Target, a homeodomain-like domain-containing protein from Cohaesibacter: MSSSLPIVLQEIADITGDAMDAIELAQNYGGSRVQIPAYVQPEGHWLTDLVGLKKAKQICDFYRVITPEGRSIGYYMDVPLGLKSRHEIIRKRIDSLLAEGRSHDVIAREVGVSRLTVLRRSKEKPPDRGQMDLFSH

Starting design, an 85-residue minibinder: MKKVSKEELLEFKRKLIDFKKKIEEGELDDYSSSELFSVLVSIAKKLREIGKRLSEETEKIYEQLKILFYLIANAFYKKLEEKNQ

A model of the two together, with the target as the first chain:
Amino acid sequence: MSSSLPIVLQEIADITGDAMDAIELAQNYGGSRVQIPAYVQPEGHWLTDLVGLKKAKQICDFYRVITPEGRSIGYYMDVPLGLKSRHEIIRKRIDSLLAEGRSHDVIAREVGVSRLTVLRRSKEKPPDRGQMDLFSH
Amino acid sequence: MKKVSKEELLEFKRKLIDFKKKIEEGELDDYSSSELFSVLVSIAKKLREIGKRLSEETEKIYEQLKILFYLIANAFYKKLEEKNQ
Repeated sequence: MSSSLPIVLQEIADITGDAMDAIELAQNYGGSRVQIPAYVQPEGHWLTDLVGLKKAKQICDFYRVITPEGRSIGYYMDVPLGLKSRHEIIRKRIDSLLAEGRSHDVIAREVGVSRLTVLRRSKEKPPDRGQMDLFSH
Repeated sequence: MKKVSKEELLEFKRKLIDFKKKIEEGELDDYSSSELFSVLVSIAKKLREIGKRLSEETEKIYEQLKILFYLIANAFYKKLEEKNQ
């Protein structure tokens, strides 16, 4: 079971030494394109606020490119995986409307899915969702 | 600022090992990817806070926790890829 991280997240984890930074990048910016500046920026910049000044410098230094004219440029990064996958948004909305007592027909029309999709979701036994508690004790 | 105890980190390590096994063995396949990712984020935040409270006695265990977190993240993304195929 070797590395399965998306390449960008693997690179960030390697640069900073902490996979936590890659996961927080995906949490905050997943599914979007961000600009890694050519040089580290002070507090207030999204990257420095995310990982801290030292790690932000490491990331900026890694991605910096120097043009033939001698100008330094940064890097446009496509950040993989956000929390709001379309599939998961749809499932949450179906669950919410089912909890309100709406009919399967109304739910299907409002969400833009088939009645069968709503029916299958209504019959799925959710896991015990009292939140997975890795931290309470 | 109170330092993290060795016992607290060892208990956390056991919980993370169990979480990793559950992901790999499919016990958590009924959870949405968003729900599992939220757990990963919570683990990352917990580890970052623990990292501010280390002592000489807990530094090695903390490094083991960071390696374990990397392995958990890999297990999550492997399962995510399998669901999308």

The site centred on a helical stretch of the target from Ala19 to Gln27, where nonpolar Met20 and Ile23 lay beside acidic Asp21 and Glu24. Binder helices 2 and 3 covered this stretch, and helix 3 also reached the target's N-terminal segment around Leu5. Helices 1 and 2 met the target's C-terminal tail at Leu134 and Phe135.

All structures and binding outcomes described here were computed by a predictive model, not measured. Each design was made by substituting binder residues in the template, the best design up to that point, and was compared with it.

## Design 1

Alanine 44 in helix 2 was changed to lysine and, in helix 3, alanine 73 to valine and lysine 78 to arginine. The alanines had rested on target Met20 and Ile23, respectively, while Lys78 grazed the target's N-terminus. By the model, the design was far less likely to bind. It could not be placed reliably on the target. Larger side chains may have crowded the central helix, although no substitution was tested alone.

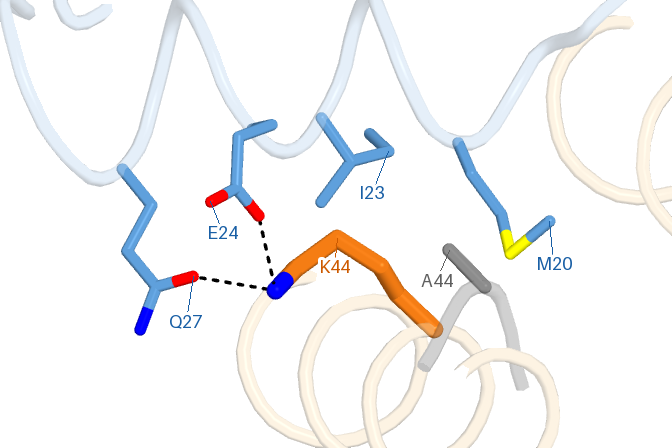
Alanine 44 to lysine near target Met20, Ile23, Glu24 and Gln27, with the old side chain gray, the new one orange and target residues blue. These views use one predicted model apiece and draw its polar contacts as dashes; the text follows the consensus of the predictions, so the two can differ.

## Design 2

Helix 2 received two substitutions, serine 33 to proline and serine 42 to alanine. Ser33 had hydrogen-bonded to target Glu88, and Ser42 had touched target Phe135. The design was superior by the score and became the template. Pro33 made no lasting contact, whereas Ala42 stayed against target Phe135. Proline often suits the start of a helix and alanine its middle, so either may have steadied helix 2.

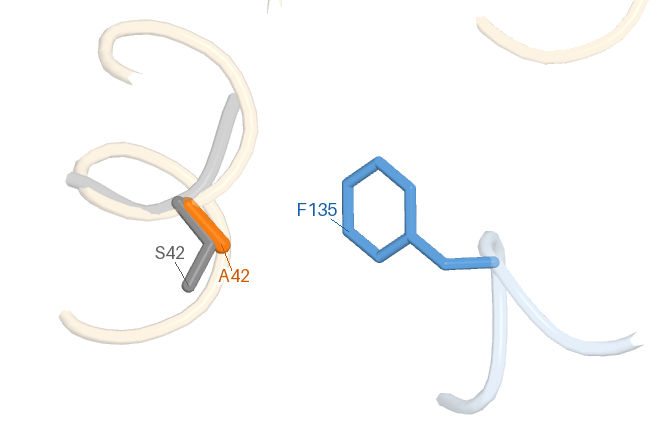
Serine 42 to alanine beside target Phe135.

## Design 3

Also in helix 2, phenylalanine 37 was changed to tyrosine and alanine 44 to serine. Phe37 had lain against target Ile23, Ala26, Gln27 and Leu83, and Ala44 against target Met20. The result was far inferior by the score. Both residues kept those neighbours and added hydrogen bonds, Tyr37 to the backbone of target Ile23 and Ser44 to target Glu24. Burying hydroxyl groups in a largely nonpolar patch may have cost more than these bonds returned.

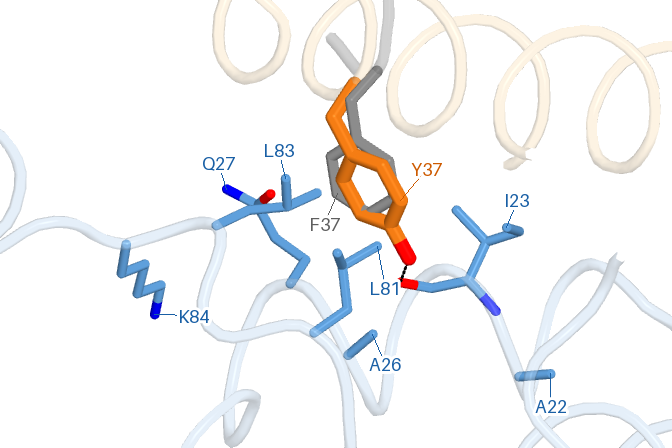
Phenylalanine 37 to tyrosine among target Ile23, Ala26, Gln27 and Leu83.

## Design 4

This design combined serine 38 to threonine in helix 2 with alanine 73 to isoleucine and phenylalanine 76 to valine in helix 3. Ser38 had no stable partner, Ala73 had faced target Ile23, and Phe76 had brushed target Leu83. The model rated binding far less likely and found no dependable arrangement of the complex. As in design 1, a branched side chain at position 73 may not have fitted.

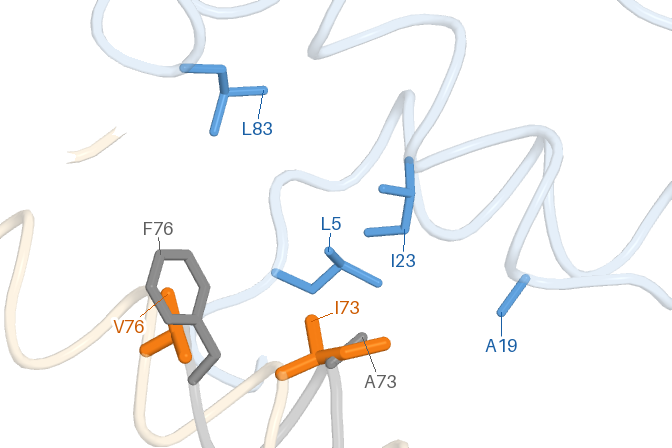
Alanine 73 to isoleucine and phenylalanine 76 to valine, with target Leu5, Ala19, Ile23 and Leu83.

## Design 5

Tyrosine 31, in the loop before helix 2, was changed to arginine, and asparagine 74, in helix 3, to glutamate. Tyr31 had contacted target Gln131 and Met132, while Asn74 had hydrogen-bonded to target Ser3 and Ser4 and touched target Leu5. By the score, this design was inferior. The binder shifted, Arg31 held no steady contact, and Glu74 lacked the bond to the backbone of target Ser4. Losing either the aromatic ring or the amide, which unlike a carboxylate can donate hydrogen bonds, could have been responsible.

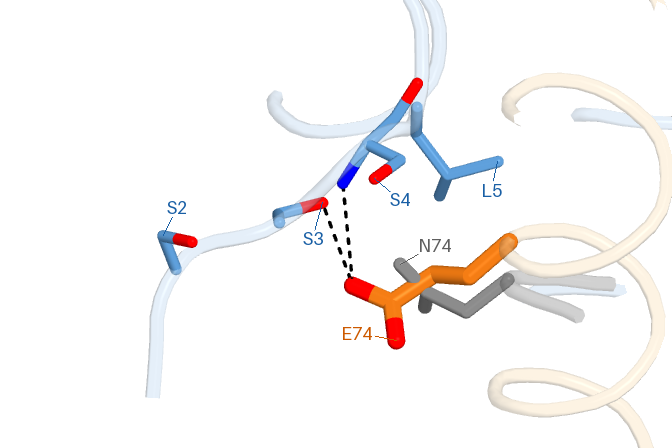
Asparagine 74 to glutamate near target Ser2, Ser3, Ser4 and Leu5.

## Design 6

The substitutions, all in helix 2, were proline 33 to serine, alanine 42 to serine and glutamate 49 to lysine. Only Ala42 had consistently touched the target, at Phe135. Binding became less likely, by the model. Ser33 grazed target Leu83, and Ser42 and Lys49 had no stable partners. Undoing design 2 probably accounted for the decline, though Lys49 may have contributed.

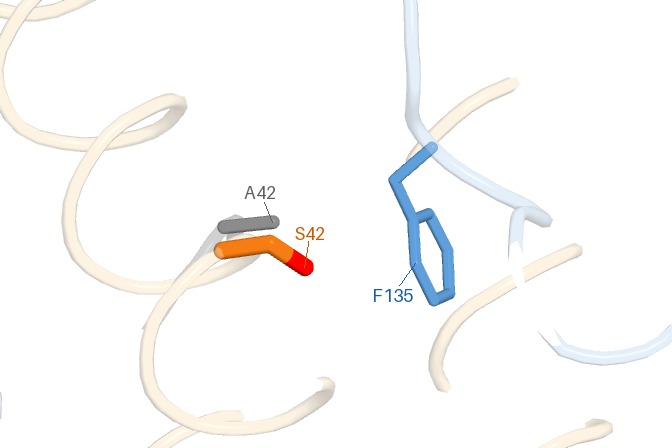
Alanine 42 to serine beside target Phe135.

## Design 7

The sole substitution was tyrosine 77 to phenylalanine, in helix 3, where the ring had lain against target Ser4, Leu5, Pro6 and Leu9. The design proved superior by the score and was carried forward. Phe77 retained these contacts and added target Leu81. This mostly nonpolar pocket probably preferred a ring without a hydroxyl.

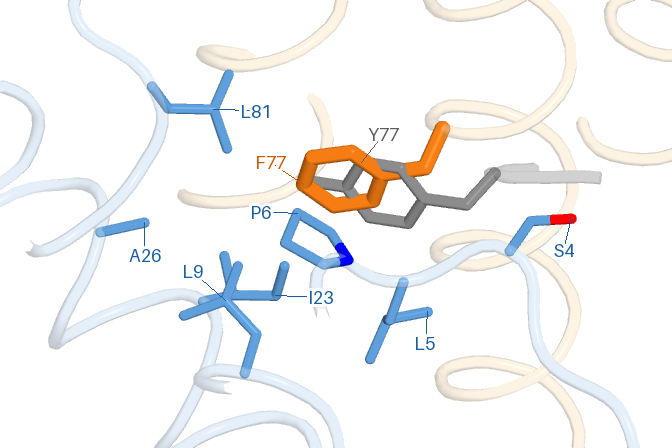
Tyrosine 77 to phenylalanine among target Ser4, Leu5, Pro6, Leu9 and Leu81.

## Design 8

Arginine 48, in helix 2, was changed to histidine. It had lain on target Met20 and formed salt bridges with target Asp21 and Glu24, close to the like charge of target Lys55. The model judged the design far less likely to bind. His48 still touched the methionine but made only hydrogen bonds to the acids. In this setting, the shorter, mostly neutral side chain apparently could not replace the charge pairing.

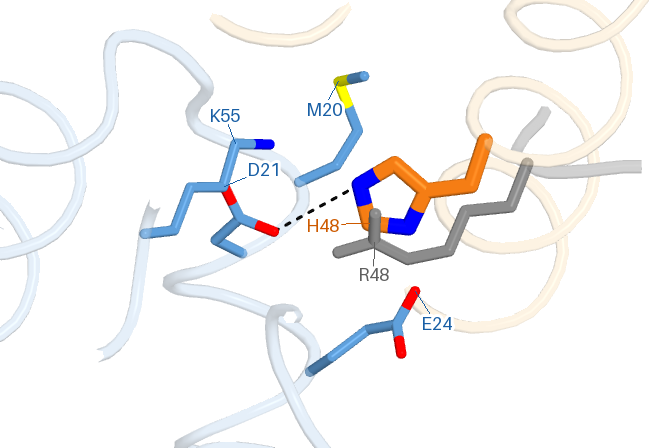
Arginine 48 to histidine near target Met20, Asp21, Glu24 and Lys55.

## Design 9

Serine 34 to alanine was paired with glutamate 49 to arginine, both in helix 2. Ser34 had lightly touched target Leu83 and Glu88, and Glu49 had no regular contact. The design was comparable by the score, and the template was kept. Ala34 met target Lys84 while Arg49 remained unengaged, suggesting that neither position contributed much.

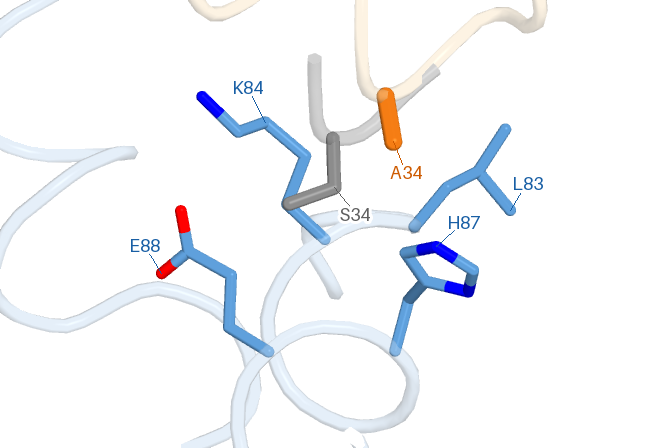
Serine 34 to alanine near target Leu83, Lys84, His87 and Glu88.

## Design 10

Phenylalanine 19 in helix 1 was changed to tryptophan and, in helix 2, valine 41 to alanine and isoleucine 43 to alanine. In the template they had touched target Gln131, Gln27 and Leu134, respectively. By the model, this design was more likely to bind, and it became the template. Trp19 lay against target Leu134 and Phe135, and Ala41 remained on target Gln27. Binder Ala43, Lys15 and Leu16 also met target Phe135. The larger ring and smaller residue 43 may together have made a better seat for the tail, but their effects were not separated.

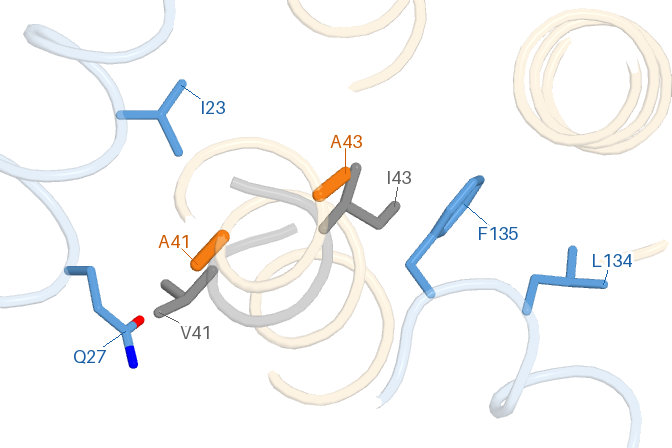
Valine 41 to alanine and isoleucine 43 to alanine, with target Ile23, Gln27, Leu134 and Phe135.

## Design 11

Arginine 48 to histidine was applied to the new template, in which the arginine had touched target Met20, paired with target Asp21 and Glu24, and hydrogen-bonded to the backbone of target Leu50. The design was far inferior by the score. No trustworthy placement emerged, consistent with the salt bridges helping to anchor the binder.

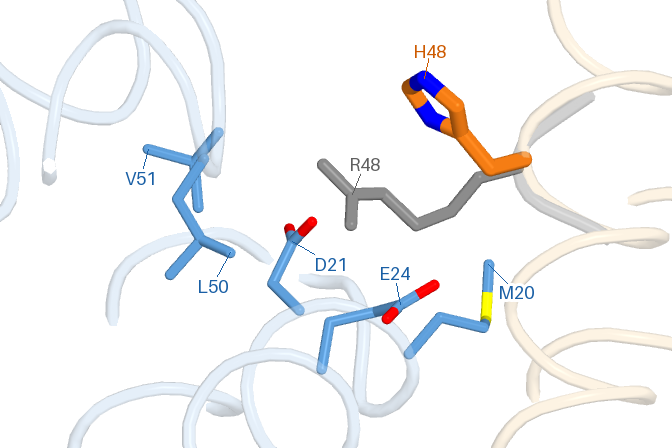
Arginine 48 to histidine, with target Met20, Asp21, Glu24, Leu50 and Val51.

## Design 12

Glutamate 82, a helix 3 residue without a stable target contact, was changed to lysine. Binding was about as likely as before, by the model. Lys82 also found no partner, so the reversed charge was probably too remote to matter.

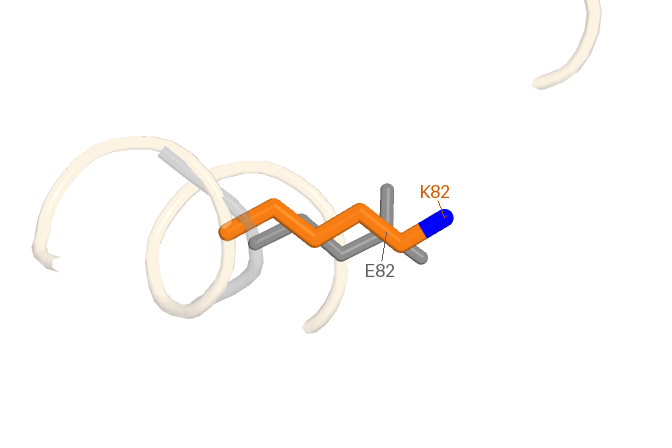
Glutamate 82 to lysine, with no target residue near enough to be drawn.

## Design 13

Valine 39 in helix 2 was changed to glutamate, and phenylalanine 76 in helix 3 to leucine. Val39 had rested on target Phe135, and Phe76 had skimmed target Leu83. The score marked the design as inferior. Glu39 touched target Met132 and hydrogen-bonded to target Ser136 and the Phe135 backbone, while Leu76 had no persistent contact. The polar bonds may have been a poor exchange for nonpolar packing, although the loss of Phe76 could also have mattered.

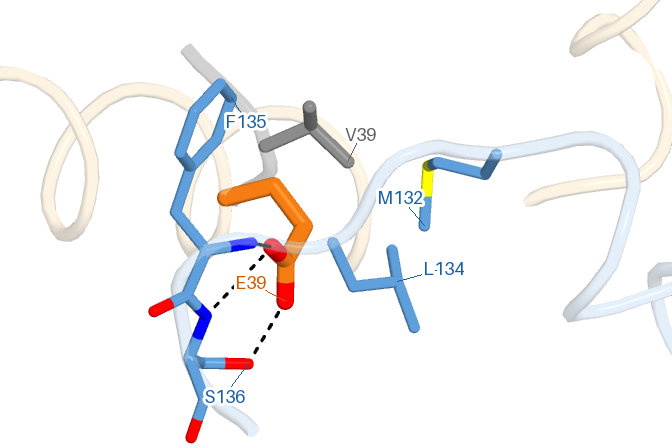
Valine 39 to glutamate near target Met132, Leu134, Phe135 and Ser136.

## Design 14

Arginine 48 to histidine was combined with lysine 78 to alanine and glutamate 82 to lysine in helix 3. Arg48 had bridged target Asp21 and Glu24, Lys78 had grazed target Ser4, and Glu82 had been free of the target. The design was far less likely to bind, by the model, and its position was uncertain. Given designs 11 and 12, the histidine was the likeliest cause.

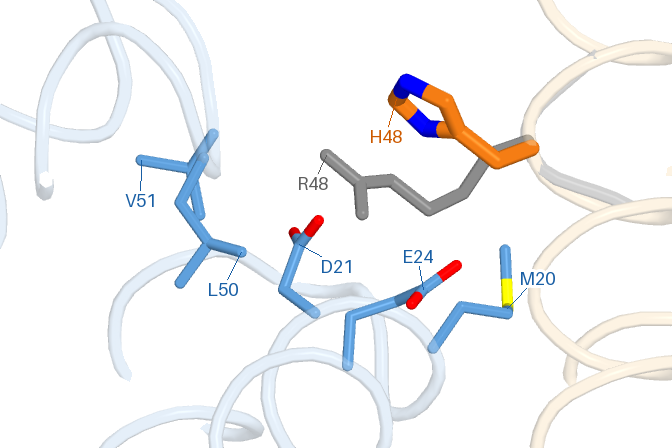
Arginine 48 to histidine beside target Met20, Asp21, Glu24 and Leu50.

## Design 15

Here arginine 48 to histidine accompanied leucine 65 to isoleucine and leucine 68 to isoleucine in helix 3. Arg48 had engaged target Asp21 and Glu24, whereas neither leucine had a steady target contact. By the score, the result was far inferior. The complex could not be modelled with confidence, plausibly again because the salt bridges were removed.

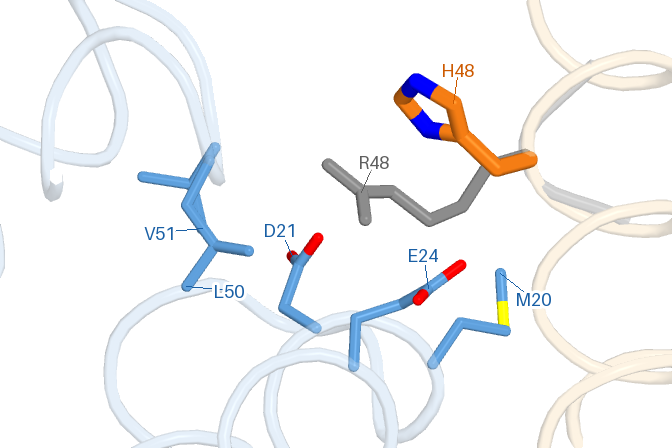
Arginine 48 to histidine near target Met20, Asp21, Glu24 and Val51.

## Design 16

The substitutions were serine 34 to alanine, arginine 48 to histidine and asparagine 74 to valine. Ser34 had touched target Leu83, Arg48 had paired with target Asp21 and Glu24, and Asn74 had hydrogen-bonded to target Ser3 and Ser4. The design was about level with the template by the score and was not adopted. His48 hydrogen-bonded to both acids, Val74 lay against target Ser3, Ser4 and Leu5, and Ala34 only brushed target Leu83. Nonpolar packing by Val74 may have offset the loss of arginine, but valine was not tested alone and the contacts did not fully explain the result.

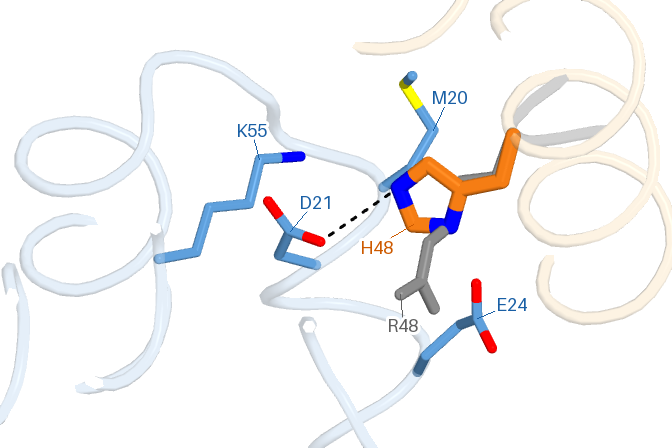
Arginine 48 to histidine, with target Met20, Asp21, Glu24 and Lys55.

## Best design and preferences of the target

Design 10 was the best overall: MKKVSKEELLEFKRKLIDWKKKIEEGELDDYSPSELFSVLAAAAKKLREIGKRLSEETEKIYEQLKILFYLIANAFFKKLEEKNQ

It carried Trp19, Pro33, Ala41, Ala42, Ala43 and Phe77, was far superior to the starting design by the score, and had a confidently predicted interface.

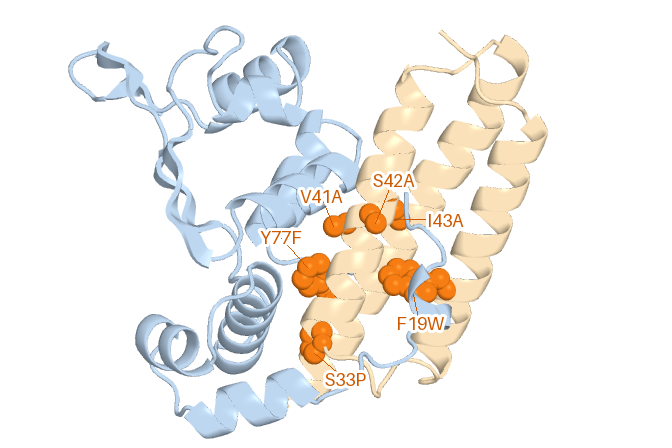
The final complex, with the target pale blue, the binder pale orange and side chains that differ from the start as orange spheres.

The predictions favored a nonpolar binder face over target Met20 and Ile23, built from Phe37, Leu40, Leu47 and Phe69 with small alanines at 44 and 73. Designs that added bulk or hydroxyl groups at 37, 44 or 73 fared much worse, although each carried several substitutions. Positive charges bordered this face, with binder Lys66 pairing with target Asp18, and binder Arg48 with target Asp21 and Glu24. Histidine at 48 was strongly disfavored except alongside Ala34 and Val74.

Near the target's N-terminus, the model preferred phenylalanine to tyrosine at binder position 77, while binder Tyr70 and Asn74 supplied hydrogen bonds. Around target Leu134 and Phe135, it favored a largely nonpolar seat formed by binder Phe12, Leu16, Trp19, Val39 and Ala43, and it preferred the Pro33 and Ala42 pair to serines in helix 2. Overall, the predictions favored keeping close nonpolar packing and the flanking salt bridges, and avoiding polar groups within the packed patches even where these added hydrogen bonds.